The target was the toxin Doc.

Target sequence: MAARHKVDPPRHDQHHPDAFWRAAVFLEECVLLRPLPARNEFFGYSVAIAYLEASEERVDTKFELWRELIHQIRALRLDSYEIAERLRSWRAQ

Starting minibinder sequence: MSKAEKLLAKVYKLAKKVYELMTKSPESPGFAEKVKERRKEVDELEEEYEEVSKTSDDEDSLFEIEVLIKALYIMIKHLEKQA

The predicted pose of the binder on its target:
Amino acid sequence: MAARHKVDPPRHDQHHPDAFWRAAVFLEECVLLRPLPARNEFFGYSVAIAYLEASEERVDTKFELWRELIHQIRALRLDSYEIAERLRSWRAQ
Amino acid sequence: MSKAEKLLAKVYKLAKKVYELMTKSPESPGFAEKVKERRKEVDELEEEYEEVSKTSDDEDSLFEIEVLIKALYIMIKHLEKQA
């Protein structure tokens, strides 16, 4: 099981995909595709936050926020763009 | 294989060790000592990253290493709270 590496997301225009879209796709893949035998949600949470920080984005890391997001992803209530918008809404000043 | 790719391989090996510790009960014997060992190992890889980043132009591997090291610190901080 390899850790997620940077993967070019689908694009509709010439802008580079932002860090939030990439973090959202990674988190979604961990939660839904289950690349690890266990602890996929925590792994996805950890790497998504790390990706945002490495991309110079700071977000609220309170676990209760991320747990609710992950619950909604598991319930198939959100697509990748909606996940990314949720992460953007947590941007710290 | 570039220096950055060799370092990335070391980081993946450490990630496996951290994951294995994540699956254990915090009450298991030696848990706290193992968490300290993982922390030291990540610190060592971060020092190596700083050196490799000065001379490598393999930007994709370097970025992946940075992300993984940050993720390992997040996981280790979680384990430290449980120890």
């Amino acid at each position: 099981m390899a850790a997620r590496h940077k993967v070019d997301p689908p694009r509709h225009d010439q802008h580079h995909p932002d860090a939030f879209w990439r973090a959202a796709v990674f988190l979604e893949e961990c939660v839904l595709l289950r690349p690890l035998p266990a602890r996929n949600e925590f792994f996805g949470y950890s790497v998504a936050i790390a990706y945002l920080e490495a991309s110079e984005e700071r977000v609220d890391t309170k676990f209760e926020l991320w747990r609710e997001l992950i619950h909604q992803i598991r319930a198939l209530r959100l697509d990748s763009y909606e996940i990314a918008e949720r992460l953007r809404s947590w941007r710290a000043q | 294989m570039s220096k950055a790719e060799k370092l990335l391989a070391k980081v993946y090996k450490l990630a496996k060790k951290v994951y294995e510790l994540m699956t254990k009960s915090p009450e298991s014997p030696g848990f706290a000592e193992k968490v300290k060992e993982r922390r030291k190992e990540v610190d060592e890889l971060e020092e190596e990253y700083e050196e490799v980043s000065k001379t490598s132009d393999d930007e994709d591997s370097l970025f992946e290493i940075e992300v993984l090291i940050k993720a390992l610190y997040i996981m280790i901080k979680h384990l430290e709270k449980q120890a």

All structures and outcomes here were computed, and none was confirmed by experiment.

For binding to Doc, Y12A+K13R+H78G was predicted to be detrimental. Tyr12 and Lys13, in the binder's first helix, had made no consistent contact with the target, while His78, in the third helix, had rested against Doc's Phe42. The mutant could not be placed reliably on the target. Glycine removes the side chain and tends to loosen a helix, which made H78G a plausible cause, though it was not tested alone. The starting design remained the parent sequence, the one on which further mutations were made.

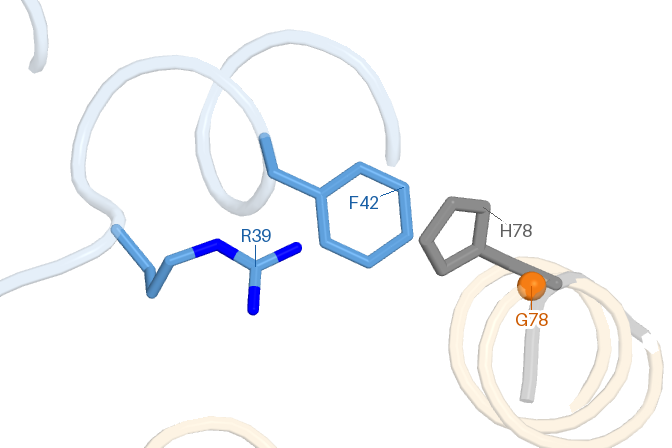
H78G beside Doc's Arg39 and Phe42, with the old side chain in gray, the new one in orange and target residues in blue. These views use one predicted model apiece and draw its polar contacts as dashes; the text counts only contacts that most of the models share.

E66F sharply weakened predicted binding. Glu66, in the binder's third helix, had leaned on Doc's Ala54, and with phenylalanine there, no convincing complex emerged. A nonpolar partner for an alanine is reasonable chemistry, so the trouble may have been the size and rigidity of the ring.

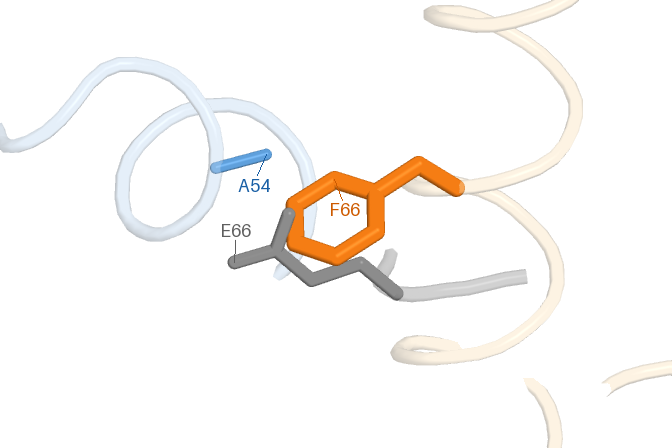
E66F next to Doc's Ala54.

K70Y+M75W, when placed in the parent sequence, shifted computed binding unfavorably. On the third helix, Lys70 had lain across Doc's Ala50, Glu53 and Ala54, and Met75 had nestled against Doc's Phe42 and Phe43. Two flexible side chains became bulky aromatics, and the binder's position became uncertain. Either ring could have been too stiff to follow the surface.

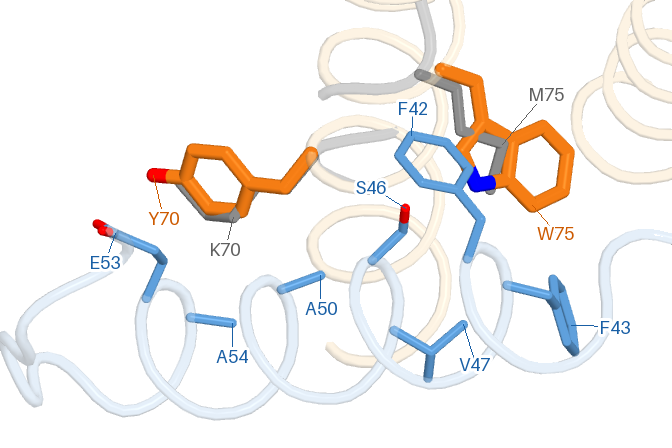
K70Y+M75W with Doc's Phe42, Phe43, Ala50, Glu53 and Ala54.

Y12I+E64A+H78G amounted to a large downgrade in predicted binding. Of the three binder residues replaced, only His78 had held a steady contact, with Doc's Phe42, and the new design had no dependable placement. Both designs carrying Gly78 had now lost ground, which cast suspicion on it without separating it from the accompanying mutations.

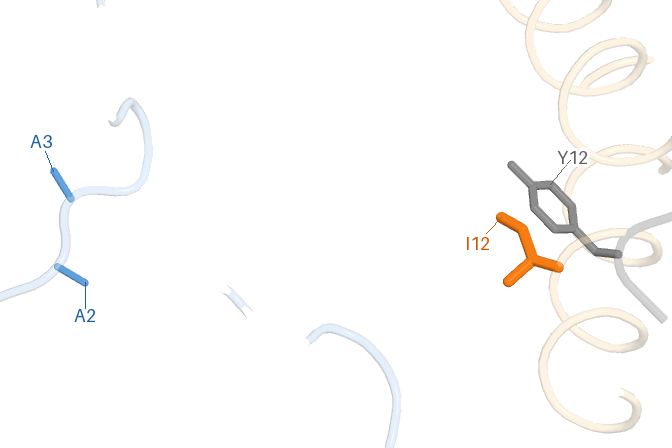
Y12I near Doc's Ala2 and Ala3.

For modelled binding, I74F was detrimental. Ile74, on the third helix, had fitted against Ser46, Ile49 and Ala50 on a helix of Doc. Phenylalanine kept the position hydrophobic, yet left the bound arrangement unclear. The likely lesson was one of shape, since a long, flat ring cannot always stand in for a compact, branched side chain.

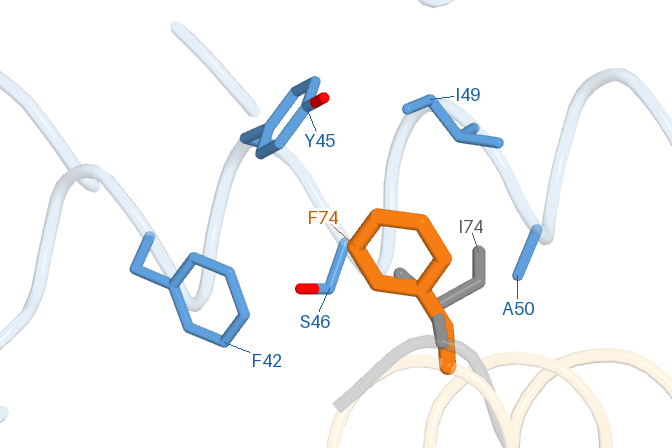
I74F among Doc's Phe42, Tyr45, Ser46, Ile49 and Ala50.

T23I+E64L greatly improved predicted binding, and this design became the parent sequence. Neither Thr23 in the first helix nor Glu64 in the third had been in regular contact with the target. Afterward, Ile23 only grazed Doc's Ala38 and Arg39, and Leu64 still had no steady partner, so the contacts did not explain the gain. Removing a negative charge near a nonpolar binding face may have helped, but this design could not assign the credit to either mutation.

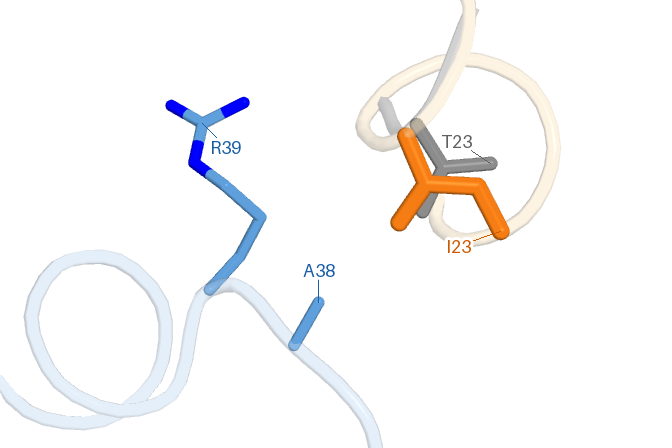
T23I beside Doc's Ala38 and Arg39.

Placed in the new parent sequence, A71I shifted computed binding far in the unfavorable direction. Ala71 had sat against Doc's Val47, in the middle of the third helix's binding face. With isoleucine, the binder found no clear seat on the target. Alanine's single methyl group lets helices approach closely, and a branched replacement probably held them apart.

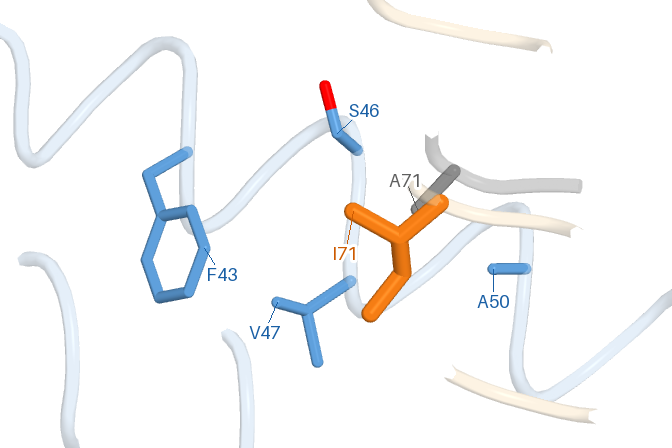
A71I facing Doc's Phe43, Ser46, Val47 and Ala50.

E66L was an upgrade to predicted binding and was carried forward. Like the glutamate before it, the binder's Leu66 rested on Doc's Ala54, so the partner stayed the same while the chemistry changed. An alanine side chain offers nothing to a carboxylate, whereas leucine can cover it with hydrocarbon. Together with the earlier phenylalanine result, this suggested a preference for a nonpolar side chain of moderate size.

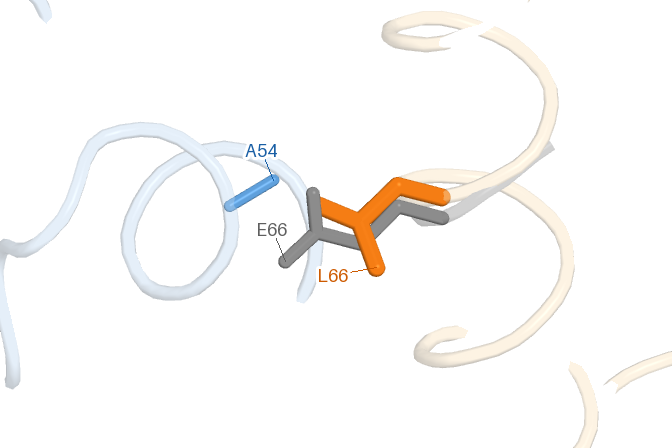
E66L next to Doc's Ala54.

For binding to the target, L66P+V67R was predicted to be severely detrimental. The binder's Leu66 had covered Doc's Ala54, and Val67 had tucked against Doc's Ala50 and Tyr51. No trustworthy complex was obtained, and either mutation could have been responsible. Proline interrupts a helix's backbone hydrogen bonds, while arginine brings a long, charged side chain to a spot that had held a small, oily one.

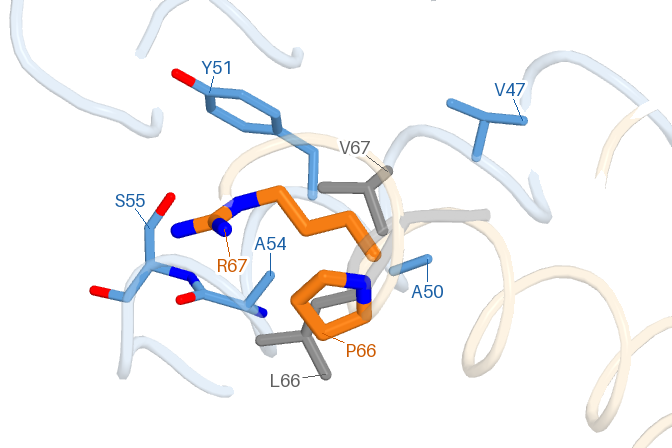
L66P+V67R, overlaid on the earlier design's pose, with Doc's Val47, Ala50, Tyr51, Ala54 and Ser55.

L66A greatly weakened modelled binding. Where the binder's Leu66 had reached Doc's Ala54, Ala66 made no lasting contact. Alanine is uncharged and comfortable in a helix, so those properties alone seemed insufficient here. Leucine's extra reach probably mattered too.

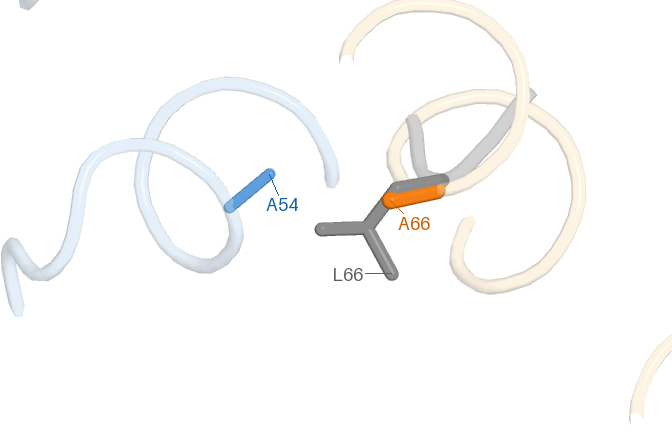
L66A next to Doc's Ala54.

Introduced into the parent sequence, A71F caused a large unfavorable shift in predicted binding. Ala71 had touched Doc's Val47, and Phe71 spread across Doc's Phe43, Ser46 and Val47. The binder's Val67 also picked up Doc's Ala54, but its Met75 lost Doc's Phe43 and Ser46. The ring apparently gained contacts at a neighbor's expense. As with isoleucine, extra bulk seemed to disturb a close fit.

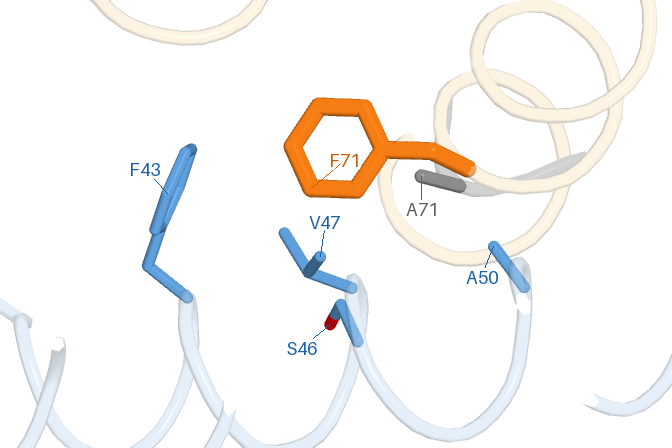
A71F facing Doc's Phe43, Ser46, Val47 and Ala50.

Y19S+I23T+H78R came out as an upgrade to computed binding, and all three mutations entered the parent sequence. Tyr19, in the first helix, had lain against Leu36 and Pro37 in a Doc loop and hydrogen-bonded to the backbone of Doc's Ala38. Ser19 kept only the Leu36 contact. The restored Thr23 brushed Doc's Ala38 and Arg39 as isoleucine had, and Arg78 took over histidine's place on Doc's Phe42.

Other contacts moved as well. The binder's Ala15 now met Doc's Leu36, and its Lys16 and Glu20 met Doc's Pro37. On the third helix, Leu66, Lys70 and Ile74 gave up Doc's Ala54, Glu53 and Ala50, respectively. A smaller residue at position 19 may have let the first helix settle against the loop, although this design did not isolate that effect.

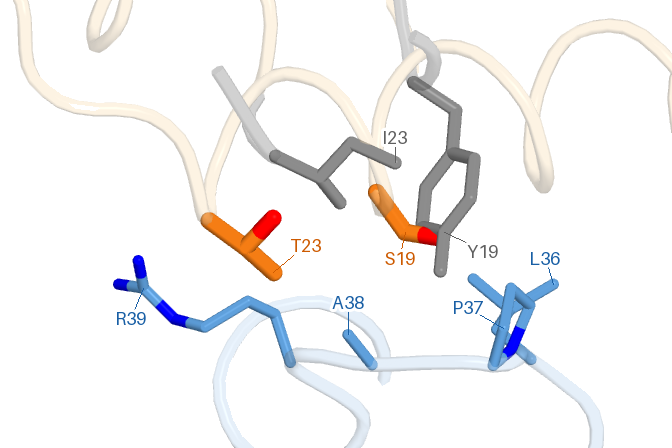
Y19S+I23T along Doc's Leu36, Pro37, Ala38 and Arg39.

For predicted binding, L68F+I74M+M75Y was highly detrimental. All three third-helix residues had gathered around the target's paired phenylalanines: Leu68 on Doc's Phe43, Ile74 on its Phe42, Ser46 and Ile49, and Met75 on both rings. The mutant could not be positioned with any certainty. Two more aromatics may have overfilled this patch, though the loss of isoleucine's branched shape could also have contributed.

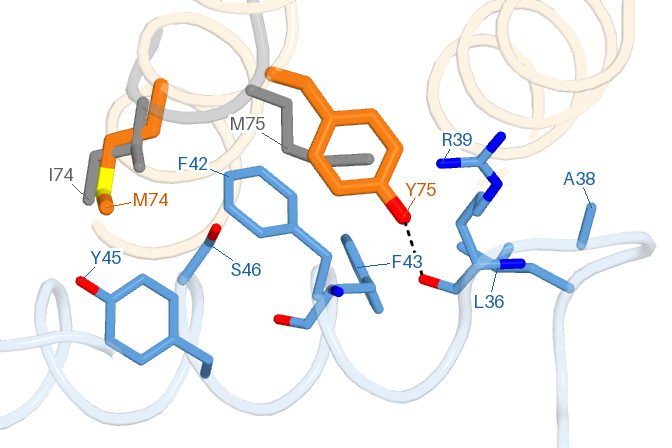
I74M+M75Y with Doc residues including Leu36, Phe42, Phe43 and Ser46.

A15F+F63L substantially weakened computed binding. In the first helix, Phe15 kept alanine's contact with Doc's Leu36 and added Doc's Phe43. In the third, Phe63 had pressed on Doc's Tyr51 and Ala54, whereas Leu63 engaged nothing consistently. The binder's Met75 gained Doc's Ser46, but its Leu64 lost a contact with Doc's Phe26 that was present in the parent sequence. Losing the ring at position 63 could have been costly, or the new one at 15 could have acted as a wedge.

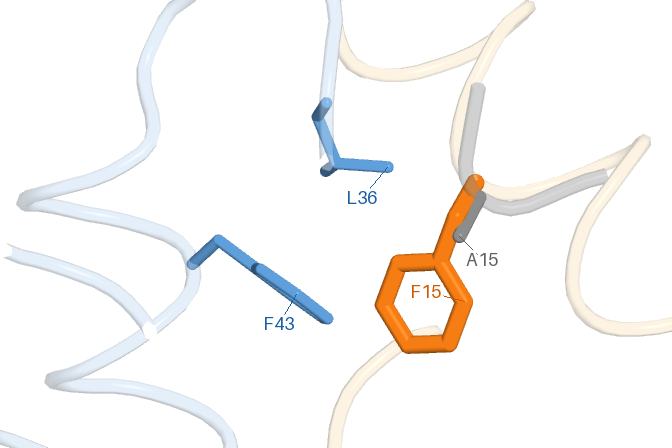
A15F beside Doc's Leu36 and Phe43.

R39K+V42L+L64K, when placed in the parent sequence, shifted predicted binding very unfavorably. Binder positions 39 and 42, in the second helix, had no steady target contact before or after. Lys64 exchanged leucine's contact with Doc's Phe26 for a salt bridge to Doc's Glu29, and the binder sat differently on the target. The new ion pair did not rescue the design. Both glutamate and lysine at position 64 had now appeared in poorer designs than leucine, hinting at a nonpolar preference, though always alongside other mutations.

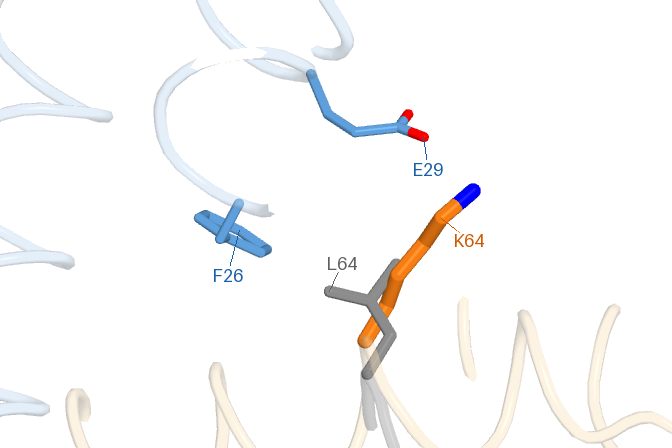
L64K with Doc's Phe26 and Glu29, the old binder overlaid on the new pose.

V67Y was a major downgrade to modelled binding. The binder's Val67 had fitted against Doc's Ala50 and Tyr51, and the tyrosine version yielded no well-defined complex. A nearby target tyrosine can offer aromatic stacking, but only if there is room for a second ring, and here there probably was not.

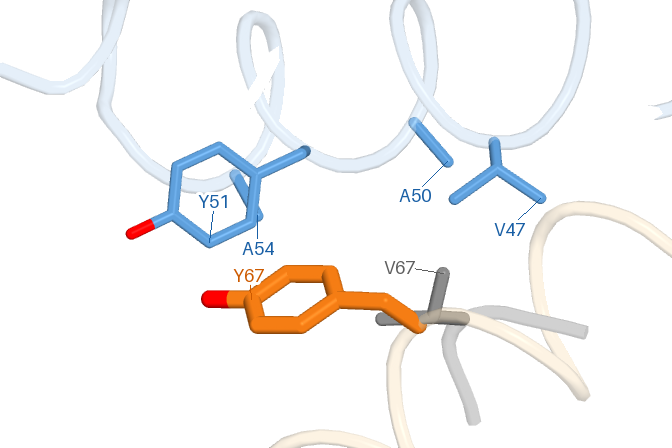
V67Y among Doc's Val47, Ala50, Tyr51 and Ala54.

For binding to Doc, S19Y was predicted to be strongly detrimental. The binder's Tyr19 kept serine's contact with Doc's Leu36 and recovered both Pro37 and the hydrogen bond to the Ala38 backbone. The third-helix contacts that Leu66, Lys70 and Ile74 had given up also returned, while the binder's Ala15, Lys16 and Glu20 all left Doc's loop. This single reversal tied the exchange of contacts to position 19. A closer fit along the first helix appeared to be worth more than the tyrosine and its hydrogen bond.

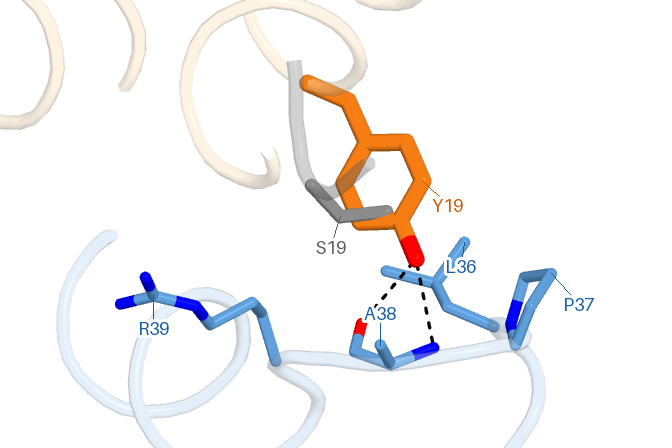
S19Y along Doc's Leu36, Pro37, Ala38 and Arg39.

S19Y+F63E greatly weakened predicted binding. The binder's Ser19 had touched Doc's Leu36, and its Phe63 had covered Doc's Tyr51 and Ala54. S19Y alone had been very costly but had still given a defined complex, whereas this pair did not. That difference suggested further harm from putting a charged glutamate against a largely nonpolar patch.

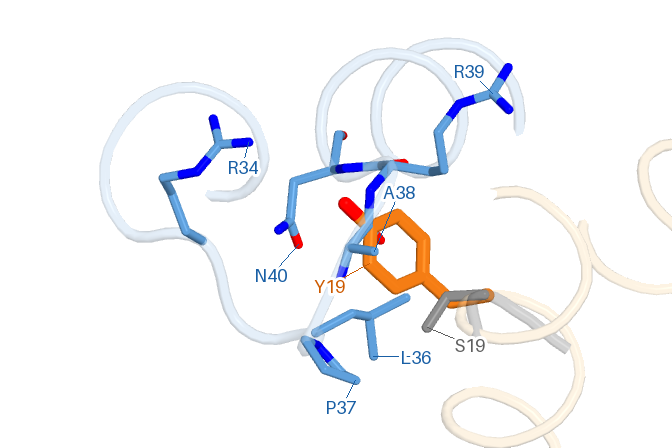
S19Y, overlaid on the earlier design's pose, near Doc's Arg34, Leu36, Pro37, Ala38, Arg39 and Asn40.

Added to the parent sequence, S19T+F63I+A71G produced a large unfavorable shift in computed binding. Ser19 had met Doc's Leu36, Phe63 its Tyr51 and Ala54, and Ala71 its Ser46 and Val47. The new placement was too uncertain to read contacts from. Threonine added a branch beside the loop, isoleucine removed an aromatic face, and glycine took away a methyl group while making the helix more flexible. Any of these might have hurt.

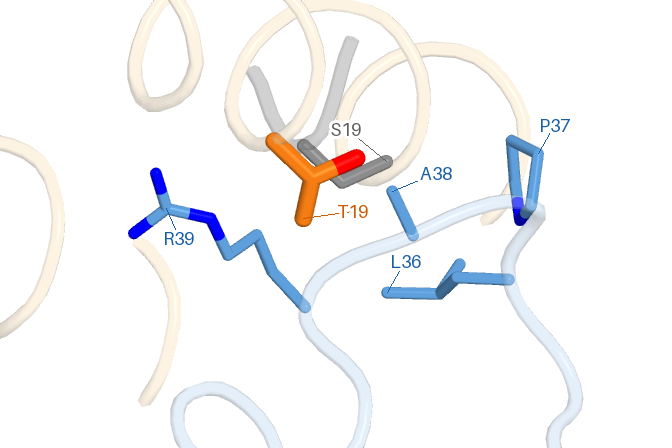
S19T along Doc's Leu36, Pro37, Ala38 and Arg39.

The best design overall was therefore the one produced by Y19S+I23T+H78R. With position 23 back at threonine, it differed from the start by Y19S+E64L+E66L+H78R. Its predicted binding was far better than the starting design's, and its interface was modelled with confidence.

Final sequence: MSKAEKLLAKVYKLAKKVSELMTKSPESPGFAEKVKERRKEVDELEEEYEEVSKTSDDEDSLFLILVLIKALYIMIKRLEKQA

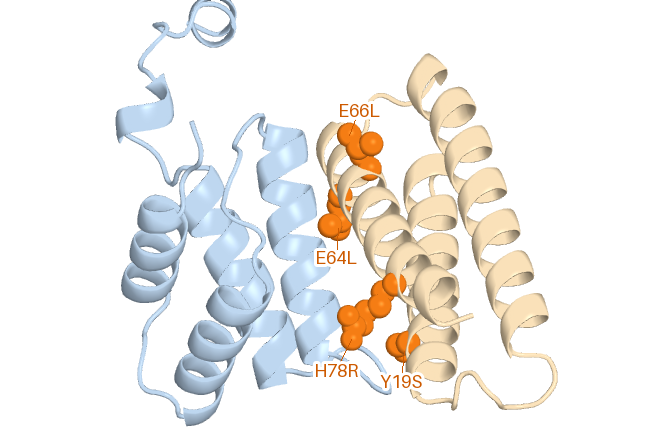
The whole final complex, with Doc in pale blue, the binder in pale orange and the side chains that differ from the start as orange spheres.

Taken together, the predictions favored a binder that laid a mostly nonpolar third helix against Doc's helical surface. At its center were a compact Val67, against Doc's Ala50 and Tyr51, and a small Ala71, against Doc's Ser46 and Val47. Around them, an aromatic Phe63 covered Doc's Tyr51 and Ala54, while the medium-sized Leu68, Ile74 and Met75 surrounded Doc's Phe42 and Phe43. The long side chains of Lys70 and Arg78 added further packing. Leucine was the favored residue at position 66, although its direct contact was absent from the final complex. Leu64, against Doc's Phe26, also looked useful, but neither it nor Arg78 was tested alone.

On the first helix, the predictions favored a small serine at position 19, with Ala15, Lys16 and Glu20 joining it against Doc's Leu36 and Pro37. The binder's Met22, never varied, rested on Doc's Arg39 and Phe42 and made a backbone hydrogen bond to that arginine.

The predictions argued most directly against tyrosine at binder positions 19 and 67, extra bulk at 71, phenylalanine at 66 or 74, and trimming Leu66 to alanine. With less certainty, because the mutations came in groups, they also disfavored charges at 63, 64 and 67, large rings at 75, and glycine or proline within the third helix.